# Exploring a minibinder against a uracil-DNA glycosylase-like domain

The binder covers an arginine-rich surface of loops and helical segments on its target, a uracil-DNA glycosylase-like domain-containing protein. Each design below alters the current lead, the best version so far of this 68-residue minibinder. All structures and binding effects are model predictions, so experiments might tell a different story.

Target sequence: MARRMREEAFRVEQEQERYAPHVRPINEMVDILRDQDERGWMPHVAPWHGGAEARVLSILRDPGPKTQEGAGSGFLCVENDDPTAELQAQIFEEAGIAPRDVTPWNAYPWYINRSPNAAELQAGAEVLKQLLGLMPKAEVVLLQGNEAQDVWRRLLKTRPEAVRDRTLEVVSTYHPGRQALFVRDPEERARRAQHRIDSYQKVGDALRGRGGQL

Starting binder: MKVSEAELERSMLEFLDMLSNEEIDSFFEVLDVFGIKDKDDPKFRVYWREIVENGLEEELFEELRKKR

A model of the two together, with the target as the first chain:
Amino acid sequence: MARRMREEAFRVEQEQERYAPHVRPINEMVDILRDQDERGWMPHVAPWHGGAEARVLSILRDPGPKTQEGAGSGFLCVENDDPTAELQAQIFEEAGIAPRDVTPWNAYPWYINRSPNAAELQAGAEVLKQLLGLMPKAEVVLLQGNEAQDVWRRLLKTRPEAVRDRTLEVVSTYHPGRQALFVRDPEERARRAQHRIDSYQKVGDALRGRGGQL
Amino acid sequence: MKVSEAELERSMLEFLDMLSNEEIDSFFEVLDVFGIKDKDDPKFRVYWREIVENGLEEELFEELRKKR
């Protein structure tokens, strides 16, 4: 089932549980960080997802328009009413990855309506350090697109303590939006689409291999 | 209508996210008419600004659909 943020009952449930224990530490961090230093606001993580309990940290570029309060859900969620979220929900399901195993995030977590620049990606890396500290069960980091990979490299270079005593498998692929498929060669387009599917399967395999079904 | 660089980029990404594979192929045929190599070509940003500021997104999308 996709795009459940169209359903009023689902939206109300997510709103009521915005500060449920599993998402509260992250959503309180968001409350502190949003609207600071001219960076704008930041969506919360939906309680549909695992929050601090998630085994997978899924990183895209920046919050999409359907994460906005009013115009959208107010949340990062694979059930948002947009085609990128819909594809993610489908591929996670096909890989056997439950929504509660995943926390969605972004390279630059504030809403900005454009590509983040280098300074913004460094600010994203600072927040990513805080987020990893709130996710002690994370085993896999899924980096989707160039900005996600860039922010991870910045984290490793400037904040290596964030991963120092952690065992994290890093899986990198293309952004799930169709923009990543906007290339002239249809065979390259198909390879990119398949690489995304294979990468989610690799994440699923990692979860099954490390501790079985937790 | 004048749009900021941020609004221009967001509109571009939203438009590209709607396209089927066949519509992508059709769009590259359109870009070839204007001598635009791909979305990273500086001429693409000029082209896209013309589309958005003249409100032609829907007309373009319908043209791309008809070529399917």
């Amino acid at each position: 089932m996709a795009r459940r943020m169209r359903e009023e009952a689902f939206r109300v449930e997510q709103e009521q549980e915005r500060y449920a224990p599993h998402v509260r530490p992250i959503n309180e961090m968001v409350d502190i960080l949003r609207d600071q230093d001219e960076r704008g606001w930041m969506p919360h993580v939906a309680p549909w997802h695992g929050g601090a309990e998630a085994r997978v940290l899924s990183i895209l570029r920046d919050p999409g328009p359907k994460t906005q309060e009013g115009a959208g859900s107010g949340f990062l969620c694979v059930e948002n009413d947009d085609p990128t979220a819909e594809l993610q929900a489908q591929i996670f399901e096909e890989a056997g990855i439950a929504p509660r195993d995943v926390t969605p995030w972004n390279a630059y977590p504030w809403y900005i309506n454009r590509s983040p620049n280098a300074a913004e990606l460094q600010a994203g890396a600072e927040v990513l350090k805080q987020l990893l500290g709130l996710m002690p069960k994370a085993e896999v980091v899924l980096l989707q697109g160039n900005e996600a990979q860039d922010v991870w490299r910045r984290l490793l270079k400037t904040r290596p303590e964030a991963v120092r005593d952690r065992t994290l498998e890093v899986v990198s692929t293309y952004h799930p939006g169709r923009q990543a498929l906007f290339v002239r060669d249809p065979e390259e387009r198909a390879r990119r689409a398949q690489h995304r599917i294979d990468s989610y399967q690799k994440v699923g395999d990692a979860l099954r291999g490390r501790g079985g079904q937790l | 209508m004048k749009v900021s660089e941020a609004e221009l980029e967001r509109s571009m990404l939203e438009f590209l996210d709607m396209l089927s594979n066949e519509e992508i192929d059709s769009f590259f045929e359109v870009l070839d008419v204007f001598g635009i190599k791909d979305k990273d070509d500086p001429k693409f940003r000029v082209y896209w600004r013309e589309i958005v500021e003249n409100g032609l997104e829907e007309e373009l999308f319908e043209e791309l659909r008809k070529k399917r």

## Design 1: F27->I and F28->Q

Before these swaps go on the order sheet, are they predicted to hurt binding?

Result: Yes, predicted binding suffers badly. In the binder's second helix, F27 rests against target F182, while F28 covers target F182, V183 and R184. The variant has no reliable bound position. Losing both rings probably strips away nonpolar packing, though this pair cannot separate their effects.

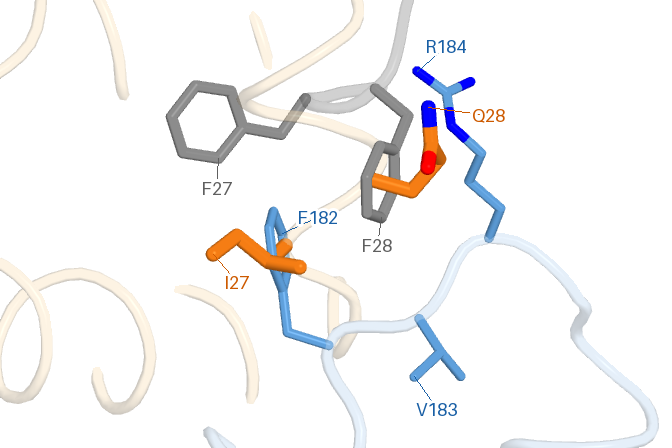
F27->I and F28->Q are overlaid on the lead's pose near target F182, V183 and R184, with old side chains gray, new ones orange and target residues blue. The close-ups each come from a single predicted structure, whose polar contacts are dashed; the text goes by what most predictions agree on, which may be fewer bonds.

## Design 2: L19->M

What happens to binding in the L19->M variant?

Result: It is predicted to fall sharply. Binder L19 sits in a loop, touching target F182 and hydrogen-bonding through its backbone to target R178. With methionine, the binder's placement becomes uncertain. Branched leucine may hold this loop in shape better than a flexible chain does.

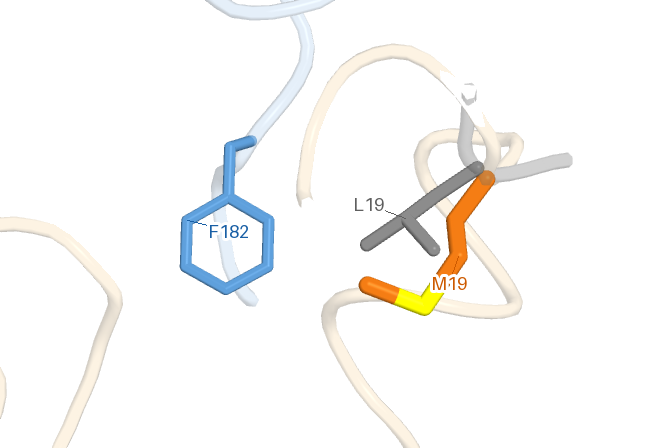
L19->M is overlaid on the lead's pose beside target F182.

## Design 3: K37->P

Which word fits predicted binding with K37->P: stronger or weaker?

Result: Neither; it is about equal, and the lead stays. Binder loop residue K37 hydrogen-bonds to target R184 through its backbone. Proline keeps that bond, presumably because it still offers a carbonyl oxygen.

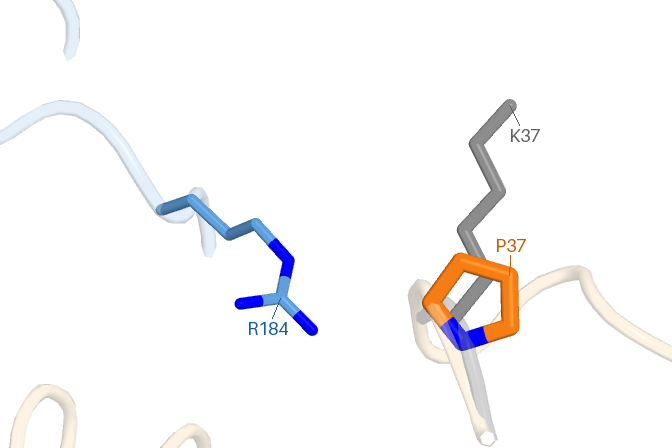
K37->P is shown beside target R184.

## Design 4: F28->E

Which tag suits the F28->E variant: better, worse or tie?

Result: Worse, by a wide predicted margin. The binder loses the ring that lies across target F182, V183 and R184, and no dependable complex emerges. Glutamate could in principle pair with the arginine, but charge seems a poor substitute for a broad nonpolar face.

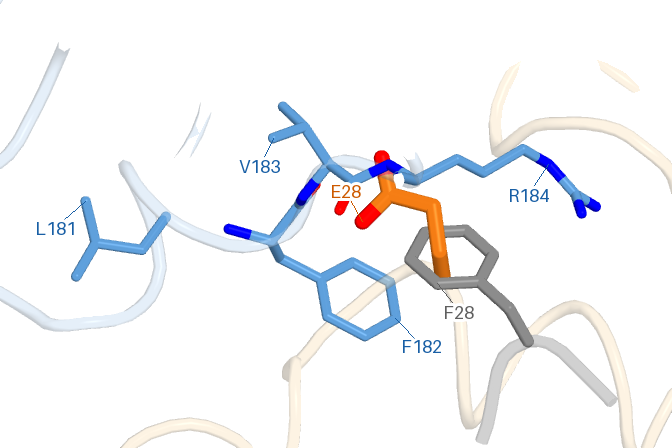
F28->E is overlaid on the lead's pose near target L181, F182, V183 and R184.

## Design 5: A6->G

Should A6->G be avoided?

Result: No, it boosts predicted binding, and this becomes the current lead. In the binder's first helix, A6 sits against target N113 and R114. Glycine only grazes them, and binder R10 also loses its packing against target N113. These losses do not explain the gain; perhaps removing the methyl group lets the helix settle differently.

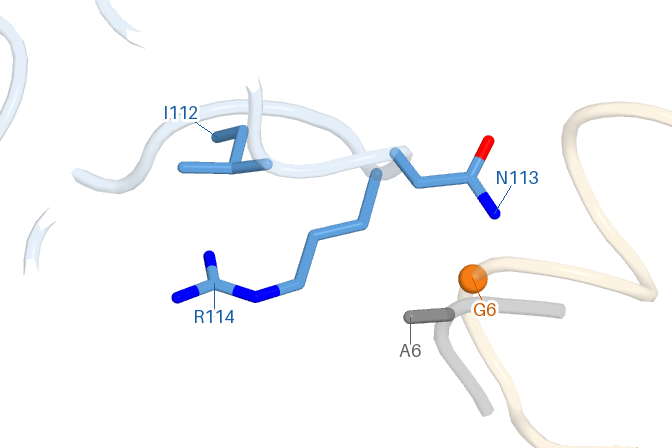
A6->G is shown near target I112, N113 and R114.

## Design 6: L16->K and N21->D

Before ordering this pair, should we expect it to hurt binding?

Result: Yes, predicted binding suffers. Lysine keeps the contacts of binder L16, in the first helix, with target Q179 and F182. In the second helix, D21 turns a hydrogen bond with target R178 into a salt bridge and adds a backbone hydrogen bond to target R189. However, binder L31 loses touch with target F182. Placing lysine's charge beside that ring may be costly, but neither swap is isolated.

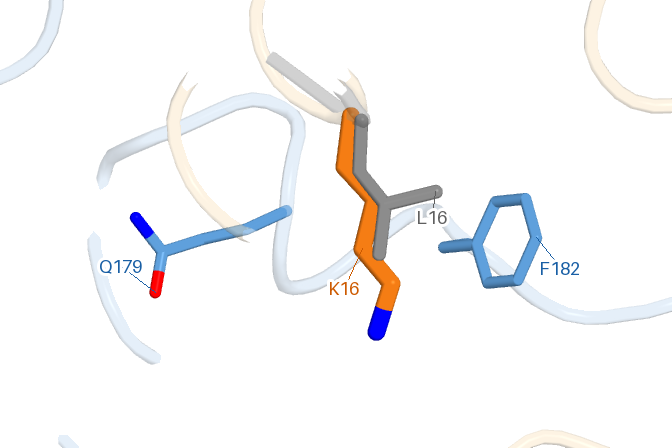
L16->K is shown beside target Q179 and F182.

## Design 7: F28->Q

What happens to binding with F28->Q alone?

Result: It is predicted to drop steeply. Without the binder ring that covers target F182, V183 and R184, no convincing complex forms in the model. Neutral glutamine fares poorly just as glutamate does, which points to lost packing as the shared problem.

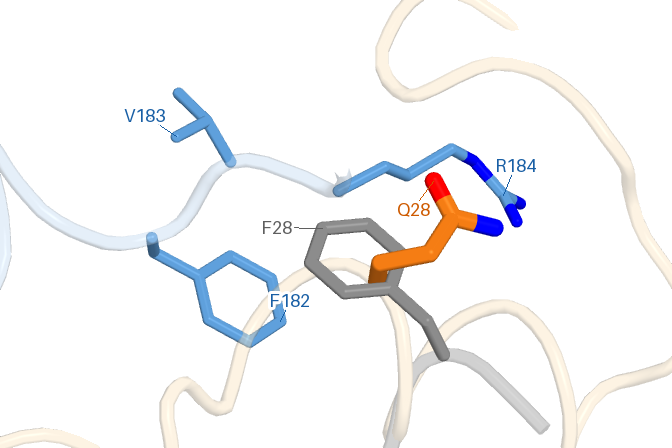
F28->Q is overlaid on the lead's pose near target F182, V183 and R184.

## Design 8: L13->K and D32->L

Is predicted binding stronger or weaker with these swaps?

Result: Much weaker. In the lead, first-helix L13 leans on target Q179, and second-helix D32 forms a salt bridge with target R184. The variant cannot be placed reliably. It adds positive charge near an arginine-rich surface and removes a complementary negative one; either could be responsible.

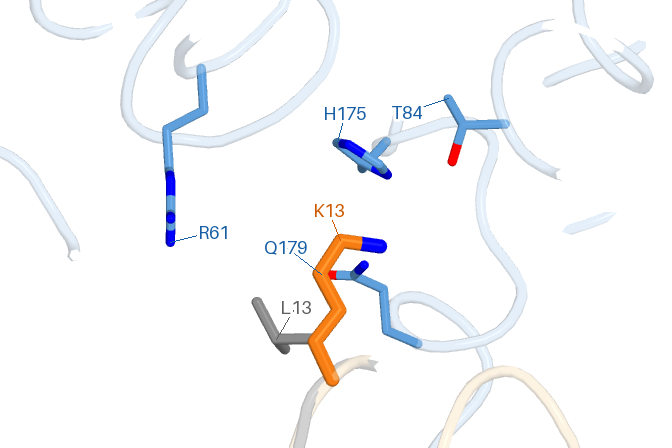
L13->K is overlaid on the lead's pose near target R61, T84, H175 and Q179.

## Design 9: D17->Q

How would you tag D17->Q: better, worse or tie?

Result: Worse, in the prediction. From the first helix, binder D17 hydrogen-bonds to the backbone of target R178 and Q179, and to the Q179 side chain. Glutamine bonds to target T84 instead. Binder L19 also loses contact with target F182, and binder R10 its salt bridge with target D62. The short carboxylate probably fits those backbone NH groups better than a longer amide.

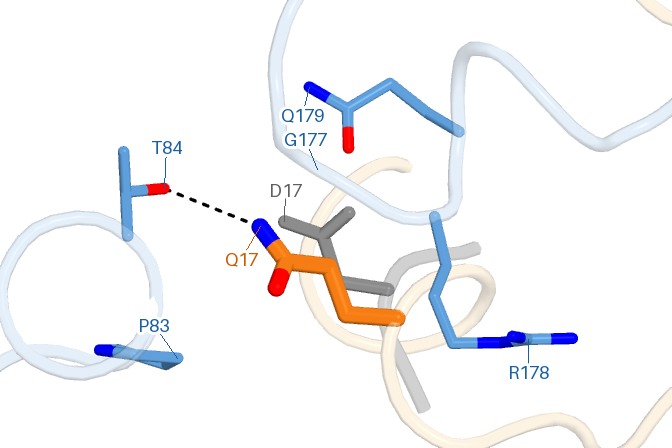
D17->Q is shown among target P83, T84, G177, R178 and Q179.

## Design 10: N21->W and I36->R

Should this combination be avoided?

Result: Yes, predicted binding drops greatly. Binder N21 hydrogen-bonds to target R178 and touches target R189, while the loop backbone of binder I36 bonds to target R184. The variant's docking is uncertain. Tryptophan may crowd its site, or the new arginine may repel target R184.

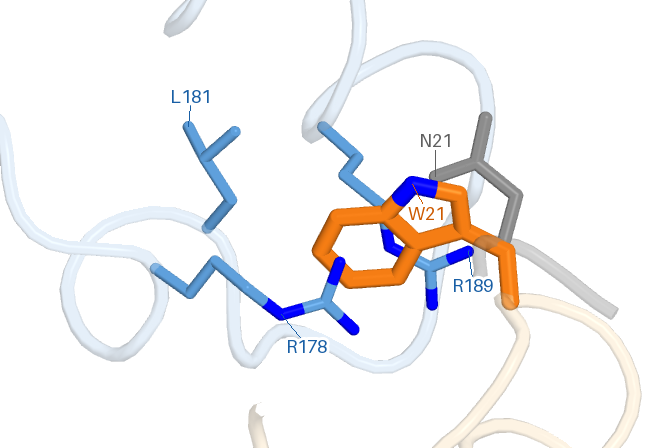
N21->W is shown near target R178, L181 and R189.

## Design 11: G6->H and I36->D

Before this pair joins the order sheet, is it expected to hurt binding?

Result: Yes, predicted binding suffers severely. In the lead, G6 skims target N113 and R114, and the I36 backbone bonds to target R184. The variant yields no trustworthy arrangement to compare. Histidine may be too bulky, or the loop may need nonpolar isoleucine, but neither swap is tested alone.

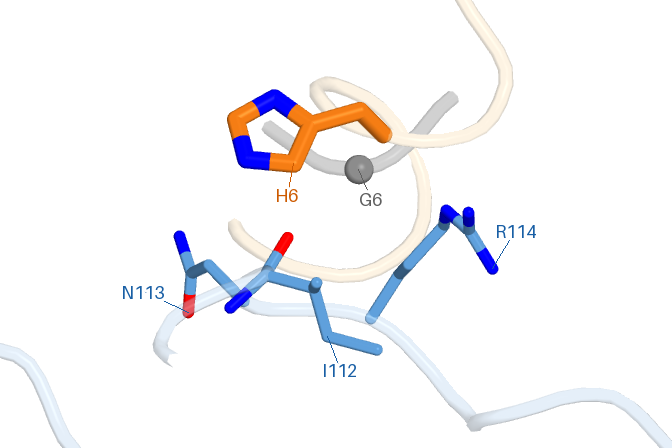
G6->H is shown near target I112, N113 and R114.

## Design 12: K37->R

What does K37->R do to binding?

Result: It is predicted to stay put, and the lead keeps lysine. Arginine preserves the binder's backbone hydrogen bond to target R184. Together with the proline variant, this suggests that the side chain here matters little.

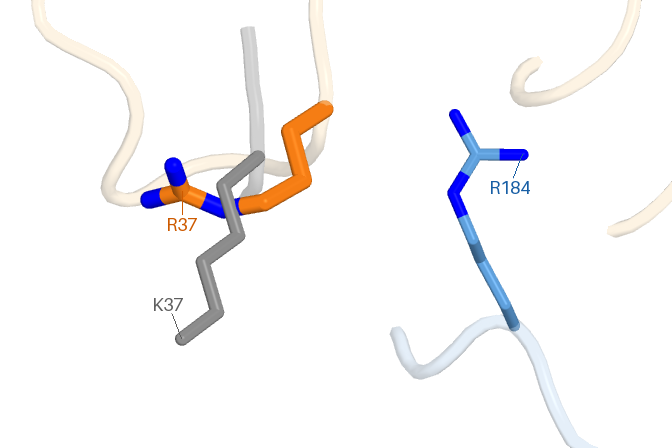
K37->R is shown beside target R184.

## Design 13: E9->D

Which word describes predicted binding with E9->D: stronger or weaker?

Result: Neither; it is about equal, so E9 stays. In the binder's first helix, both acids form a salt bridge with target R61 and touch target R114. The shorter aspartate loses the hydrogen bonds to target S115, which therefore appear dispensable.

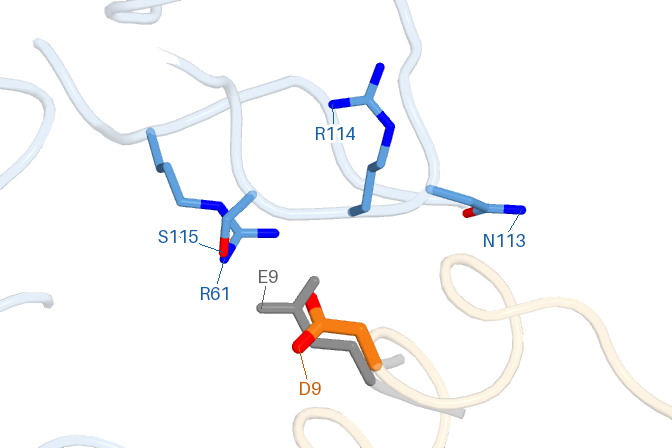
E9->D is shown near target R61, N113, R114 and S115.

## Design 14: N21->D and F27->M

Which tag does this pair earn: better, worse or tie?

Result: Better in predicted binding, and both swaps enter the current lead. Binder D21 gains a salt bridge with target R178 in place of asparagine's hydrogen bond, and no longer touches target R189. Binder M27 keeps a nonpolar contact with target F182. Elsewhere, binder E9 stops touching target R114, while binder R10 leaves the like charge of target R61 but loses its salt bridge with target D62.

The new charge pairing plausibly helps. Yet N21->D also appears in the unfavorable design 6, and F27->M is never tested alone, so the credit belongs to the pair.

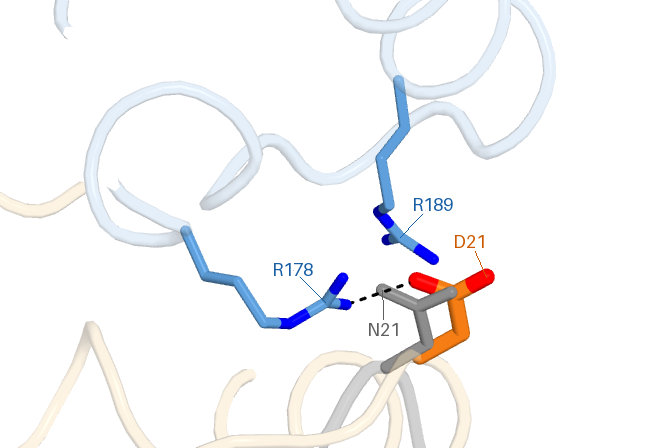
N21->D is shown beside target R178 and R189.

## Design 15: Y47->F

Should Y47->F be avoided?

Result: Yes, predicted binding drops. In the binder's third helix, neither residue makes a steady contact with the target, so the contacts offer no explanation. The tyrosine hydroxyl may support the binder's own fold.

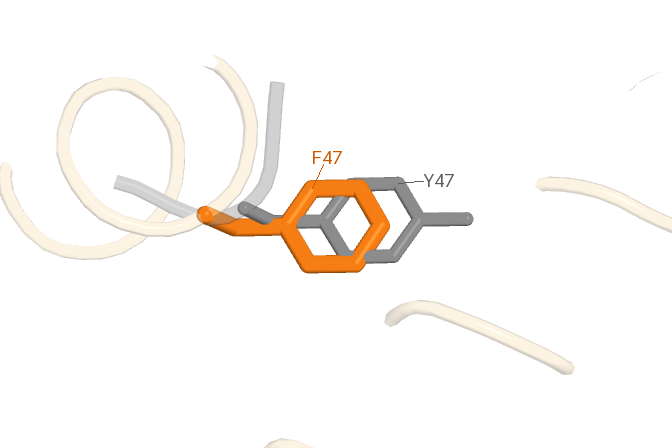
Y47->F is shown with no target residue close enough to draw.

## A6->G, N21->D and F27->M together

Design 14 is the best overall. It carries these three swaps, has a confidently modelled interface, and is predicted to bind far better than the starting binder.

Final binder: MKVSEGELERSMLEFLDMLSDEEIDSMFEVLDVFGIKDKDDPKFRVYWREIVENGLEEELFEELRKKR

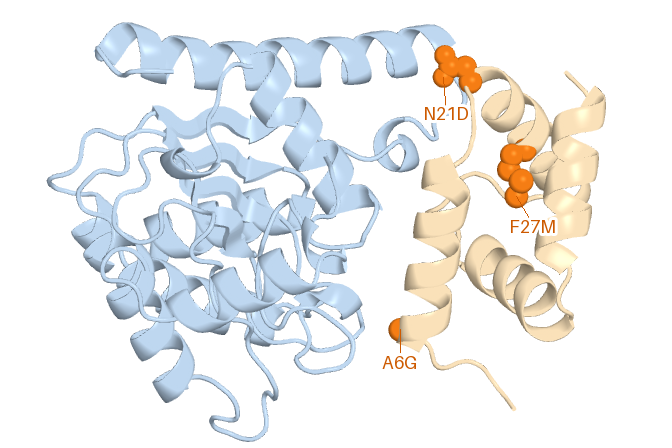
The whole complex shows the target in pale blue and the binder in pale orange, with A6->G, N21->D and F27->M as orange spheres.

## What this target wants from a binder

The predictions favor nonpolar side chains around target F182, supplied by binder L16, L19, I24, M27, F28 and L31. Single swaps argue most clearly for keeping the ring at 28 and leucine at 19.

They also favor acids facing the target's arginines: binder E9, D21, D25 and D32 pair with target R61, R178, R189 and R184, respectively. Either acid serves at binder position 9, while 17 favors aspartate against the target backbone. Glycine suits position 6, and position 37 tolerates both replacements tried.

The predictions advise against polar replacements for binder F28, methionine at 19, glutamine at 17 and phenylalanine at 47. Paired swaps add more tentative warnings against lysine at 13 or 16, bulk at 6 or 21, charge at 36, and losing the acid at 32.